The target is a phage tail assembly protein from Negativicutes, possibly a single domain of it.

Target sequence: MIIKIKHPLRIQDKEVTELTIDFDKLTGNDFIMAEQEVRAMGDTTPTVFLSMKFQAALAARCLGVPVDDILALPGNDFRSLIVPMTNFLLN

Starting minibinder: SDYAVDLNDPRQARRFLRKARRFYRRQARRIRRRYGGDEAERLIRQLARDLIALIGFPFAFAGQ

Predicted complex (target, then binder):
């Protein structure tokens, strides 16, 4: 799917405002690595899928960017990633 | 697949909230199977709080 954001992300030395993201390509390893990362940041959410930090880490893995770049997005741009991610994870 | 959802559309919002309720029920059942009574209820209350906070975030920005 294509997600449009107002504040550009830097991906592979290019600043982009149209993000191509395929949640269905996420693997079990992606989930494990994202969980380890957010637990190391101090996240104690019992159902990790409900952590916005975890969802940001998964989005970062989909896009090949540091999670901090996702977390630094303006609220509306962050929402544009979190809403479809939540929809995917609630299945 | 396309996981986009427009929460300003009442039909899509209801569908999204139904998915969240179904997820809650699944997780609550798993918690009750895994933990004792008082611990299970504590975890289920935490699950409910976390889910409400997560779902509330998208709706807070839906009118912008």
């Amino acid at each position: 799917m294509i997600i449009k954001i107002k504040h550009p992300l830097r991906i592979q030395d290019k600043e982009v405002t149209e993000l191509t993201i395929d949640f269905d390509k996420l693997t079990g390893n992606d989930f494990i690595m994202a969980e380890q990362e957010v637990r190391a940041m101090g996240d104690t959410t019992p159902t990790v899928f409900l952590s916005m930090k975890f969802q940001a880490a998964l989005a970062a893995r989909c896009l090949g960017v540091p999670v901090d770049d996702i977390l630094a997005l303006p609220g509306n741009d962050f929402r544009s990633l979190i809403v479809p991610m939540t929809n995917f994870l609630l299945n | 697949s396309d996981y986009a959802v427009d929460l300003n559309d009442p039909r899509q919002a209801r569908r999204f909230l139904r998915k969240a309720r179904r997820f809650y029920r699944r997780q609550a059942r798993r918690i009750r199977r895994r933990y004792g009574g008082d611990e299970a209820e504590r975890l289920i209350r935490q699950l409910a709080r976390d889910l409400i906070a997560l779902i509330g975030f998208p709706f807070a920005f839906a009118g912008q």

All structures and binding outcomes here are computer predictions, not measurements.

## Round 1: positions 3 and 23

The binder's first substitutions are Y to A at position 3 and F to I at position 23. Loop residue Y3 lies against target F23, D24, P84, N87 and F88, hydrogen bonding to D24 and N87. The binder's own F23, on helix 1, meets target F49, L50 and L90.

The modelled interface deteriorates sharply, leaving no reliable bound structure. Losing either ring could be responsible, and the starting sequence remains the working design.

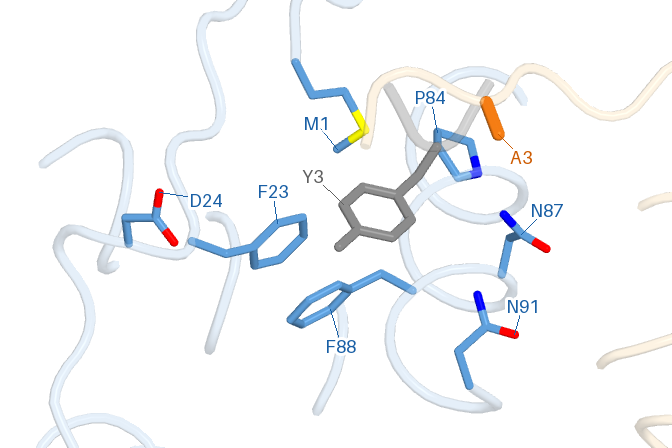
Y to A at position 3 near target F23, N87 and F88, with the old side chain gray, the new one orange and target residues blue. These views use one predicted model apiece and draw its polar contacts as dashes; some don't hold up in repeat predictions, and the text doesn't count them.

## Round 2: positions 23 and 47

F to L at position 23 comes with L to P at position 47, a helix 2 site touching target T47. Again the modelled interface deteriorates badly, and the binder cannot be placed with confidence. Proline may disrupt the helix, though the missing ring could matter too.

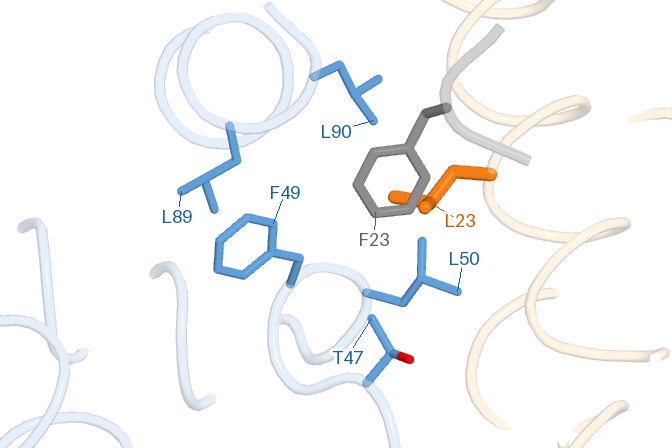
F to L at position 23, beside target F49, L50 and L90.

## Round 3: positions 7 and 23

Here F to L at position 23 is paired with L to Q at position 7, where the loop leucine rests on target V83. The result is a large deterioration of the modelled interface, with no dependable pose. Both substitutions plausibly reduce hydrophobic contact.

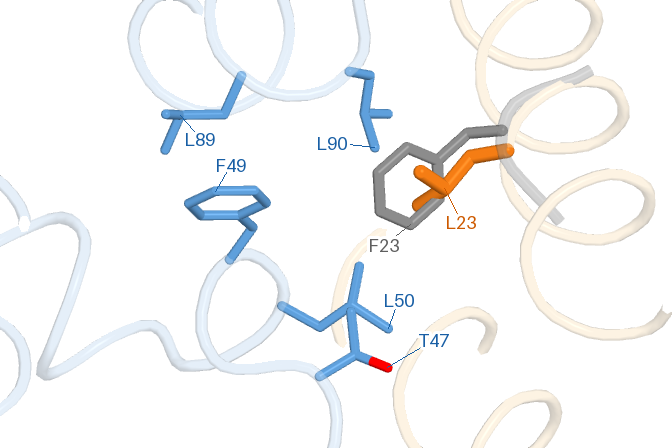
Target T47, F49 and L90 around F to L at position 23.

## Round 4: positions 23 and 57

F to L at position 23 now accompanies F to Y at position 57, whose ring on helix 2 contacts target M52, F78 and R79. The modelled interface deteriorates, and the pose is too uncertain to interpret. Leucine 23 is a recurring suspect, although it is never tested alone.

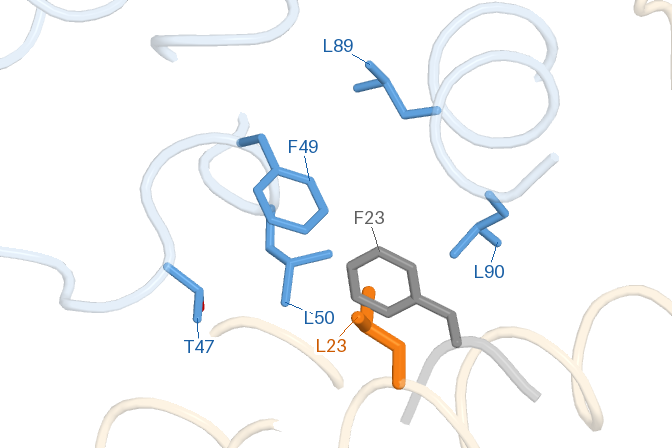
F to L at position 23, shown with target L50, L89 and L90.

## Round 5: positions 50 and 57

F to Y at position 57 returns alongside D to A at position 50, which leans on target L50. The modelled interface is essentially unchanged, so neither is kept.

Both new residues preserve the old packing, and Y57 hydrogen bonds to the backbone of target G75. Elsewhere, binder Q27 gains a bond to target T47 while bonds to target D24 disappear. Tyrosine seems tolerable, which points toward position 23 as the trouble in round 4.

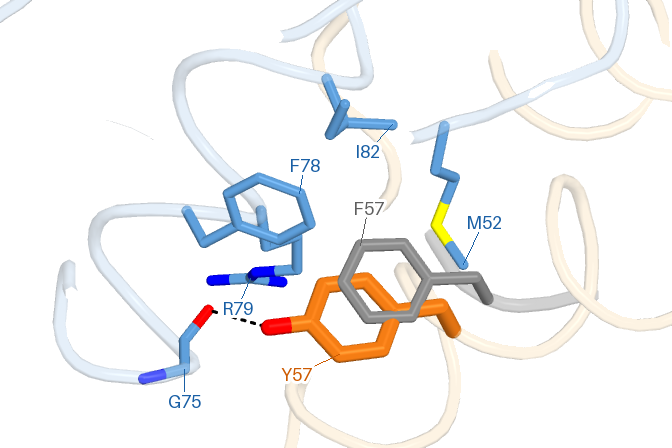
F to Y at position 57 among target M52, G75, F78 and R79.

## Round 6: positions 58 and 60

This round makes P to N at position 58 and A to M at position 60. P58, late in helix 2, touches target V83 and bonds through its backbone to R79, while loop residue A60 has no lasting target contact. The modelled interface improves greatly, and both substitutions enter the working design.

N58 retains those contacts and adds packing and a hydrogen bond with target T86, whereas M60 only grazes R79. An amide pairing with the threonine hydroxyl is a plausible explanation, but the two substitutions cannot be credited separately.

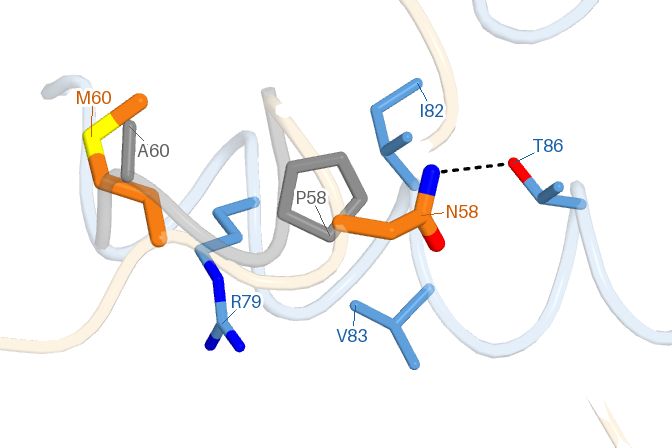
P to N at position 58 and A to M at position 60, with target R79, V83 and T86.

## Round 7: positions 4 and 54

Next come A to R at position 4 and L to Y at position 54. Loop residue A4 brushes target M1 and N87, and L54 on helix 2 sits against target L50, M52 and T86. The modelled interface deteriorates steeply.

R4 reaches target M1 and bonds to the I2 backbone, and Y54 adds bonds to target Q55 and T86, but binder K19 loses its bond to the target N87 backbone. Perhaps the bulkier tyrosine shifts the fit. Extra hydrogen bonds evidently do not guarantee better predicted binding.

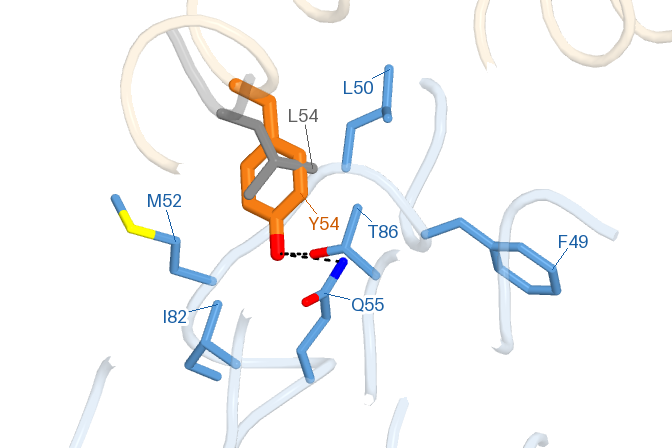
L to Y at position 54, surrounded by target L50, M52, Q55 and T86.

## Round 8: positions 27 and 62

The substitutions are Q to H at position 27, where helix 1 meets target T47, and A to L at position 62, a loop site without a regular target partner. The modelled interface improves, and both are carried forward.

H27 makes only glancing contact with target T47, as does L62 with target R79, so the contacts do not explain the gain.

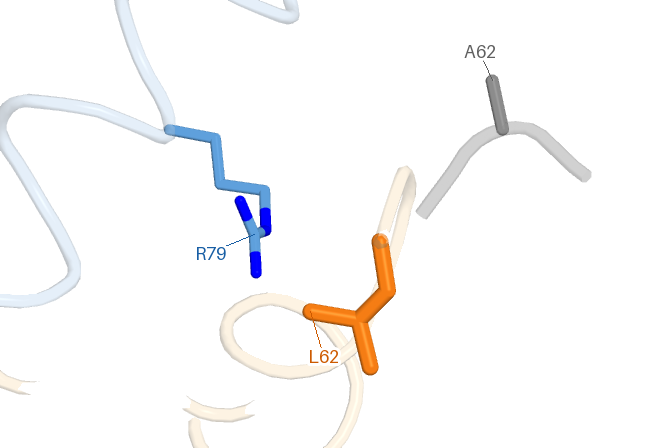
A to L at position 62 near target R79, with the old binder overlaid on the new pose.

## Round 9: positions 5 and 58

V to I at position 5, a loop site against target N87, is combined with N to D at position 58, which engages target R79, V83 and T86. A large deterioration of the modelled interface follows.

Both residues keep their contacts, leaving the cause unclear. Aspartate may pay a price for partly burying its charge, or the larger isoleucine may disturb the loop.

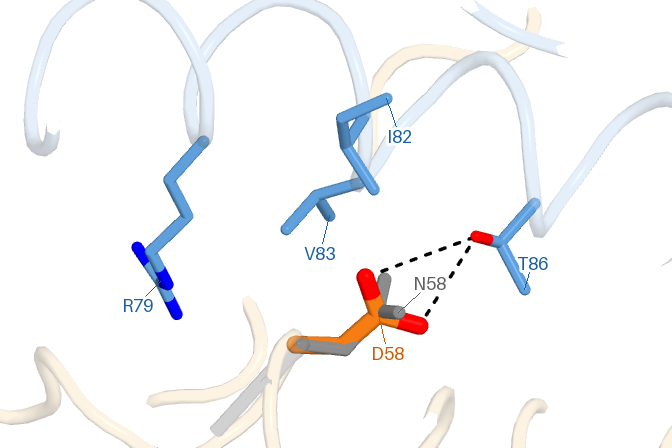
N to D at position 58, next to target R79, V83 and T86.

## Round 10: positions 16 and 54

This pair is F to S at position 16 and L to I at position 54. F16 on helix 1 covers target T86 and N87, and L54 contacts target L50, M52 and T86. The modelled interface deteriorates severely, and no trustworthy complex emerges.

Serine gives up a broad nonpolar surface, while isoleucine branches closer to the backbone than leucine. Either could spoil the packing around target T86.

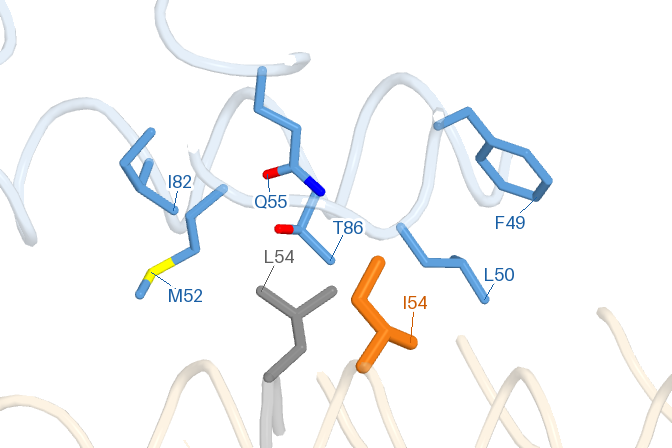
L to I at position 54, facing target L50, M52 and T86.

## Round 11: positions 19 and 51

K to R at position 19 arrives with L to Y at position 51. K19 on helix 1 hydrogen bonds to target N87 and N91 and lies along L90, while L51 on helix 2 meets target L50. The modelled interface deteriorates.

R19 retains packing against target N91 but none of the hydrogen bonds, and Y51 hardly reaches target L50. Lysine's geometry may matter beyond its charge, though the looser contact at position 51 could contribute.

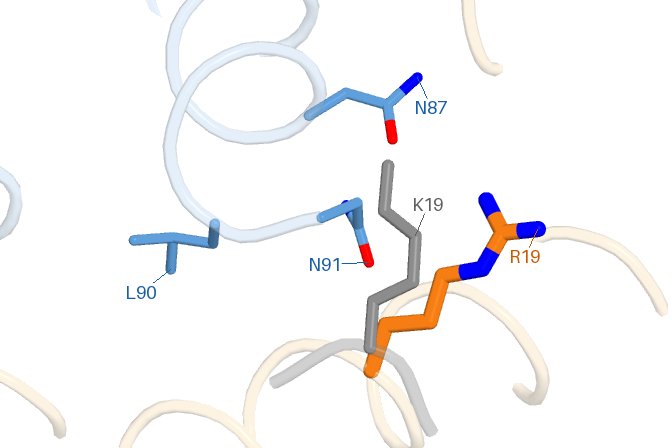
K to R at position 19, with target N87, L90 and N91.

## Round 12: positions 21 and 43

R to L at position 21 on helix 1 and L to Q at position 43 on helix 2 both replace residues with no persistent target contact. With this pair the modelled interface improves, giving a new working design.

Neither new residue engages the target, so contacts offer no explanation. An indirect effect on the binder's fold is possible.

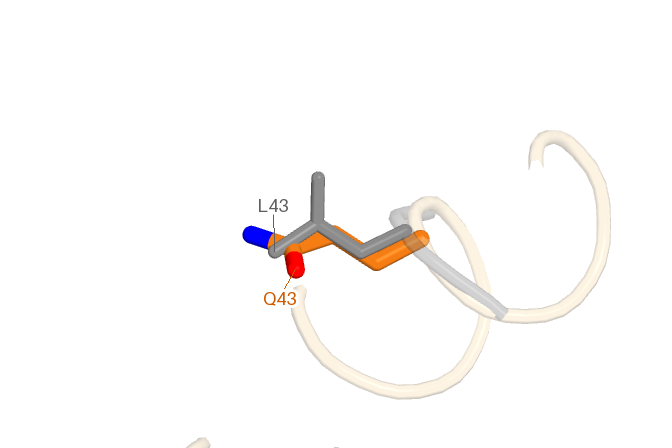
L to Q at position 43, with no target residue near enough to draw.

## Round 13: positions 55 and 58

I to L at position 55 alters a helix 2 residue that skims target T86 and L90, and N to G at position 58 replaces a partner of target R79, V83 and T86. Relative to the working design, the modelled interface deteriorates.

L55 has no consistent target contact, and G58 keeps only the backbone bond to target R79. The lost asparagine contacts are a likely cause, and glycine may also loosen the helix.

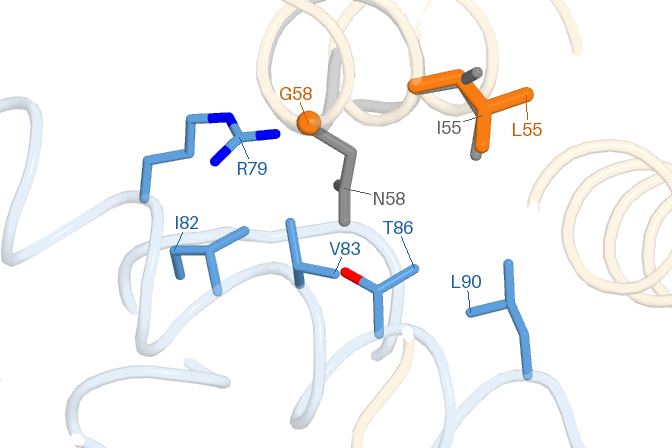
N to G at position 58 and I to L at position 55, near target V83, T86 and L90.

## Round 14: positions 4 and 60

A to I at position 4 is tried with M to K at position 60. A4 lightly touches target M1 and N87, and M60 by now bonds through its backbone to target R79. The modelled interface holds about level, and the working design stays.

I4 settles against target M1 and P84, while binder S1 loses its bond to target D24. K60 preserves the backbone bond, which presumably depends little on the side chain.

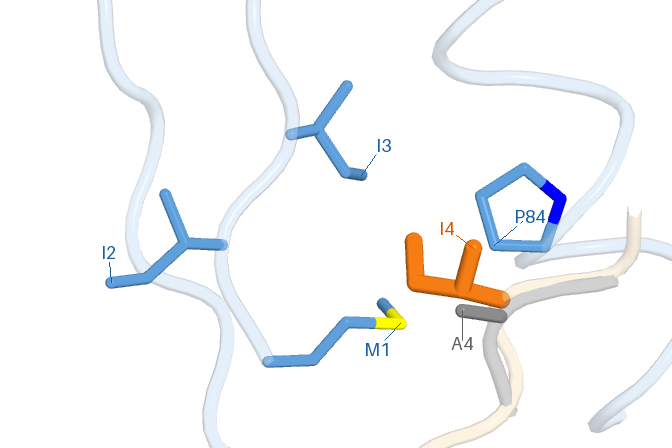
A to I at position 4, alongside target M1 and P84.

## Round 15: positions 3 and 23

Now the binder takes Y to S at position 3 and F to H at position 23. Y3 currently contacts target F23, N87 and F88, and binder F23 spans target T47, F49, L50 and L90. The modelled interface deteriorates heavily.

S3 keeps the backbone bond to target N87 but stops packing against it, and H23 holds only target L90. Histidine is probably too polar for this patch, and serine may be too small to replace tyrosine.

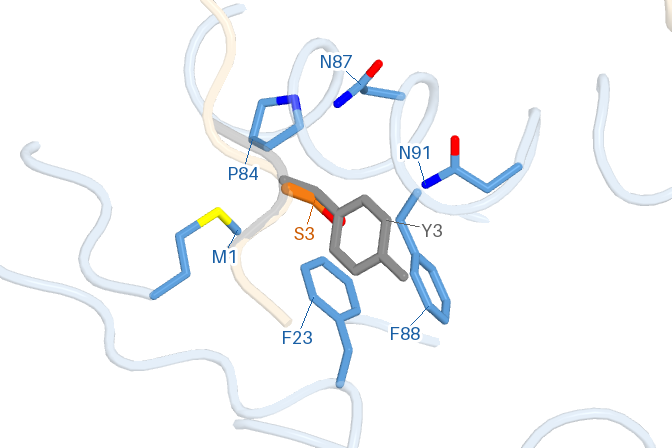
Y to S at position 3, by target F23, N87 and F88.

## Round 16: positions 16 and 51

F to M at position 16, over target T86 and N87, goes with L to M at position 51, against target L50. There is no appreciable change in the modelled interface, and neither is adopted.

M16 keeps target N87 but loses T86, while M51 reaches both target L50 and L90. Flexible, nonpolar methionine seems an adequate substitute, although a gain and a loss could be cancelling.

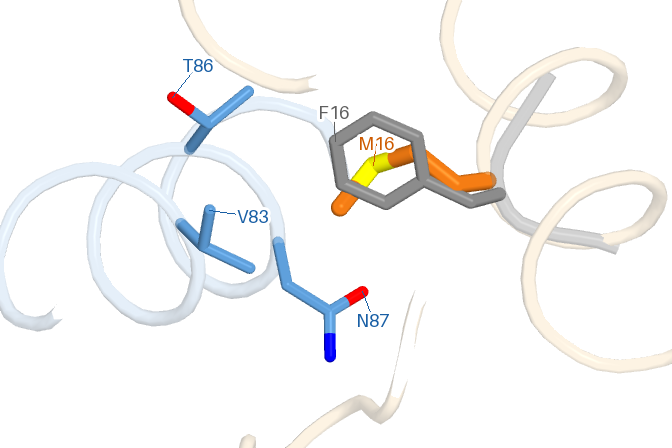
F to M at position 16, with target V83, T86 and N87.

## Round 17: positions 57 and 62

F to L at position 57 is coupled with L to D at position 62. F57 nestles among target M52, F78, R79 and I82, whereas L62 has no stable target contact. The modelled interface deteriorates sharply.

L57 retains only target M52, and binder M60 loses its backbone bond to target R79. D62 forms a salt bridge with R79, apparently too little to offset the lost aromatic packing.

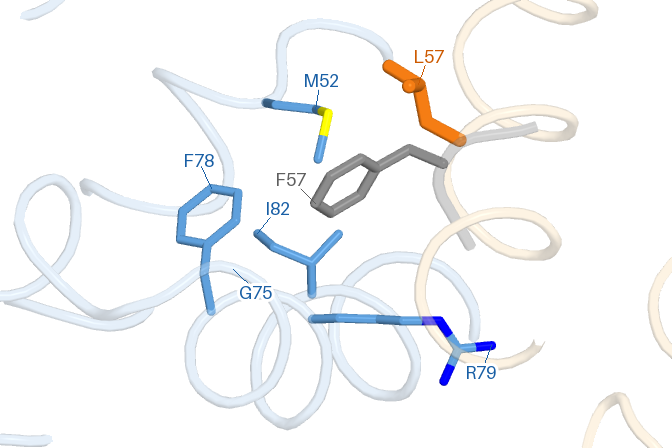
F to L at position 57 amid target M52, F78, R79 and I82.

## What the predictions favor

The best design is the one from round 12, with predicted binding far better than at the start. It carries R to L at position 21, Q to H at position 27, L to Q at position 43, P to N at position 58, A to M at position 60 and A to L at position 62.

Final sequence: SDYAVDLNDPRQARRFLRKALRFYRRHARRIRRRYGGDEAERQIRQLARDLIALIGFNFMFLGQ

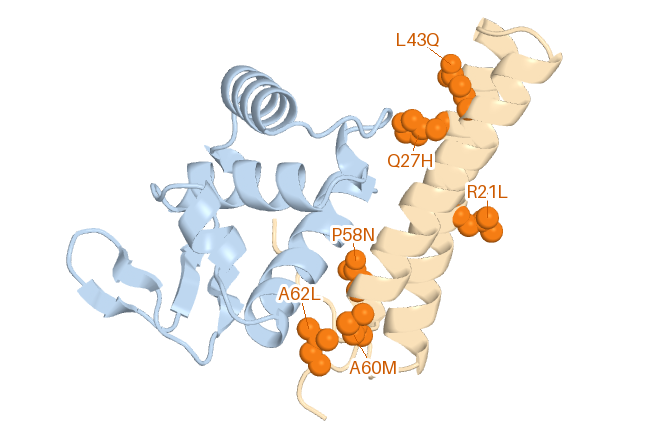
The final complex, with the target pale blue, the binder pale orange and side chains that differ from the start as orange spheres.

Because substitutions come in pairs, individual preferences are inferences. The predictions favor aromatic binder residues on the target's hydrophobic patches: tyrosine at position 3 against target F23 and F88, phenylalanine at 23 against F49, L50 and L90, and phenylalanine or tyrosine at 57 against M52 and F78. Leucine suits binder position 54, while 16 and 51 appear to accept methionine. For polar contacts, they favor lysine at 19 for target N87 and N91, and neutral asparagine at 58 for target T86.

They disfavor designs that shrink the rings at binder positions 3, 23 or 57, reshape L54, or put serine at 16, arginine at 19, proline at 47, or aspartate or glycine at 58. A new hydrogen bond or salt bridge is not expected to make up for lost packing.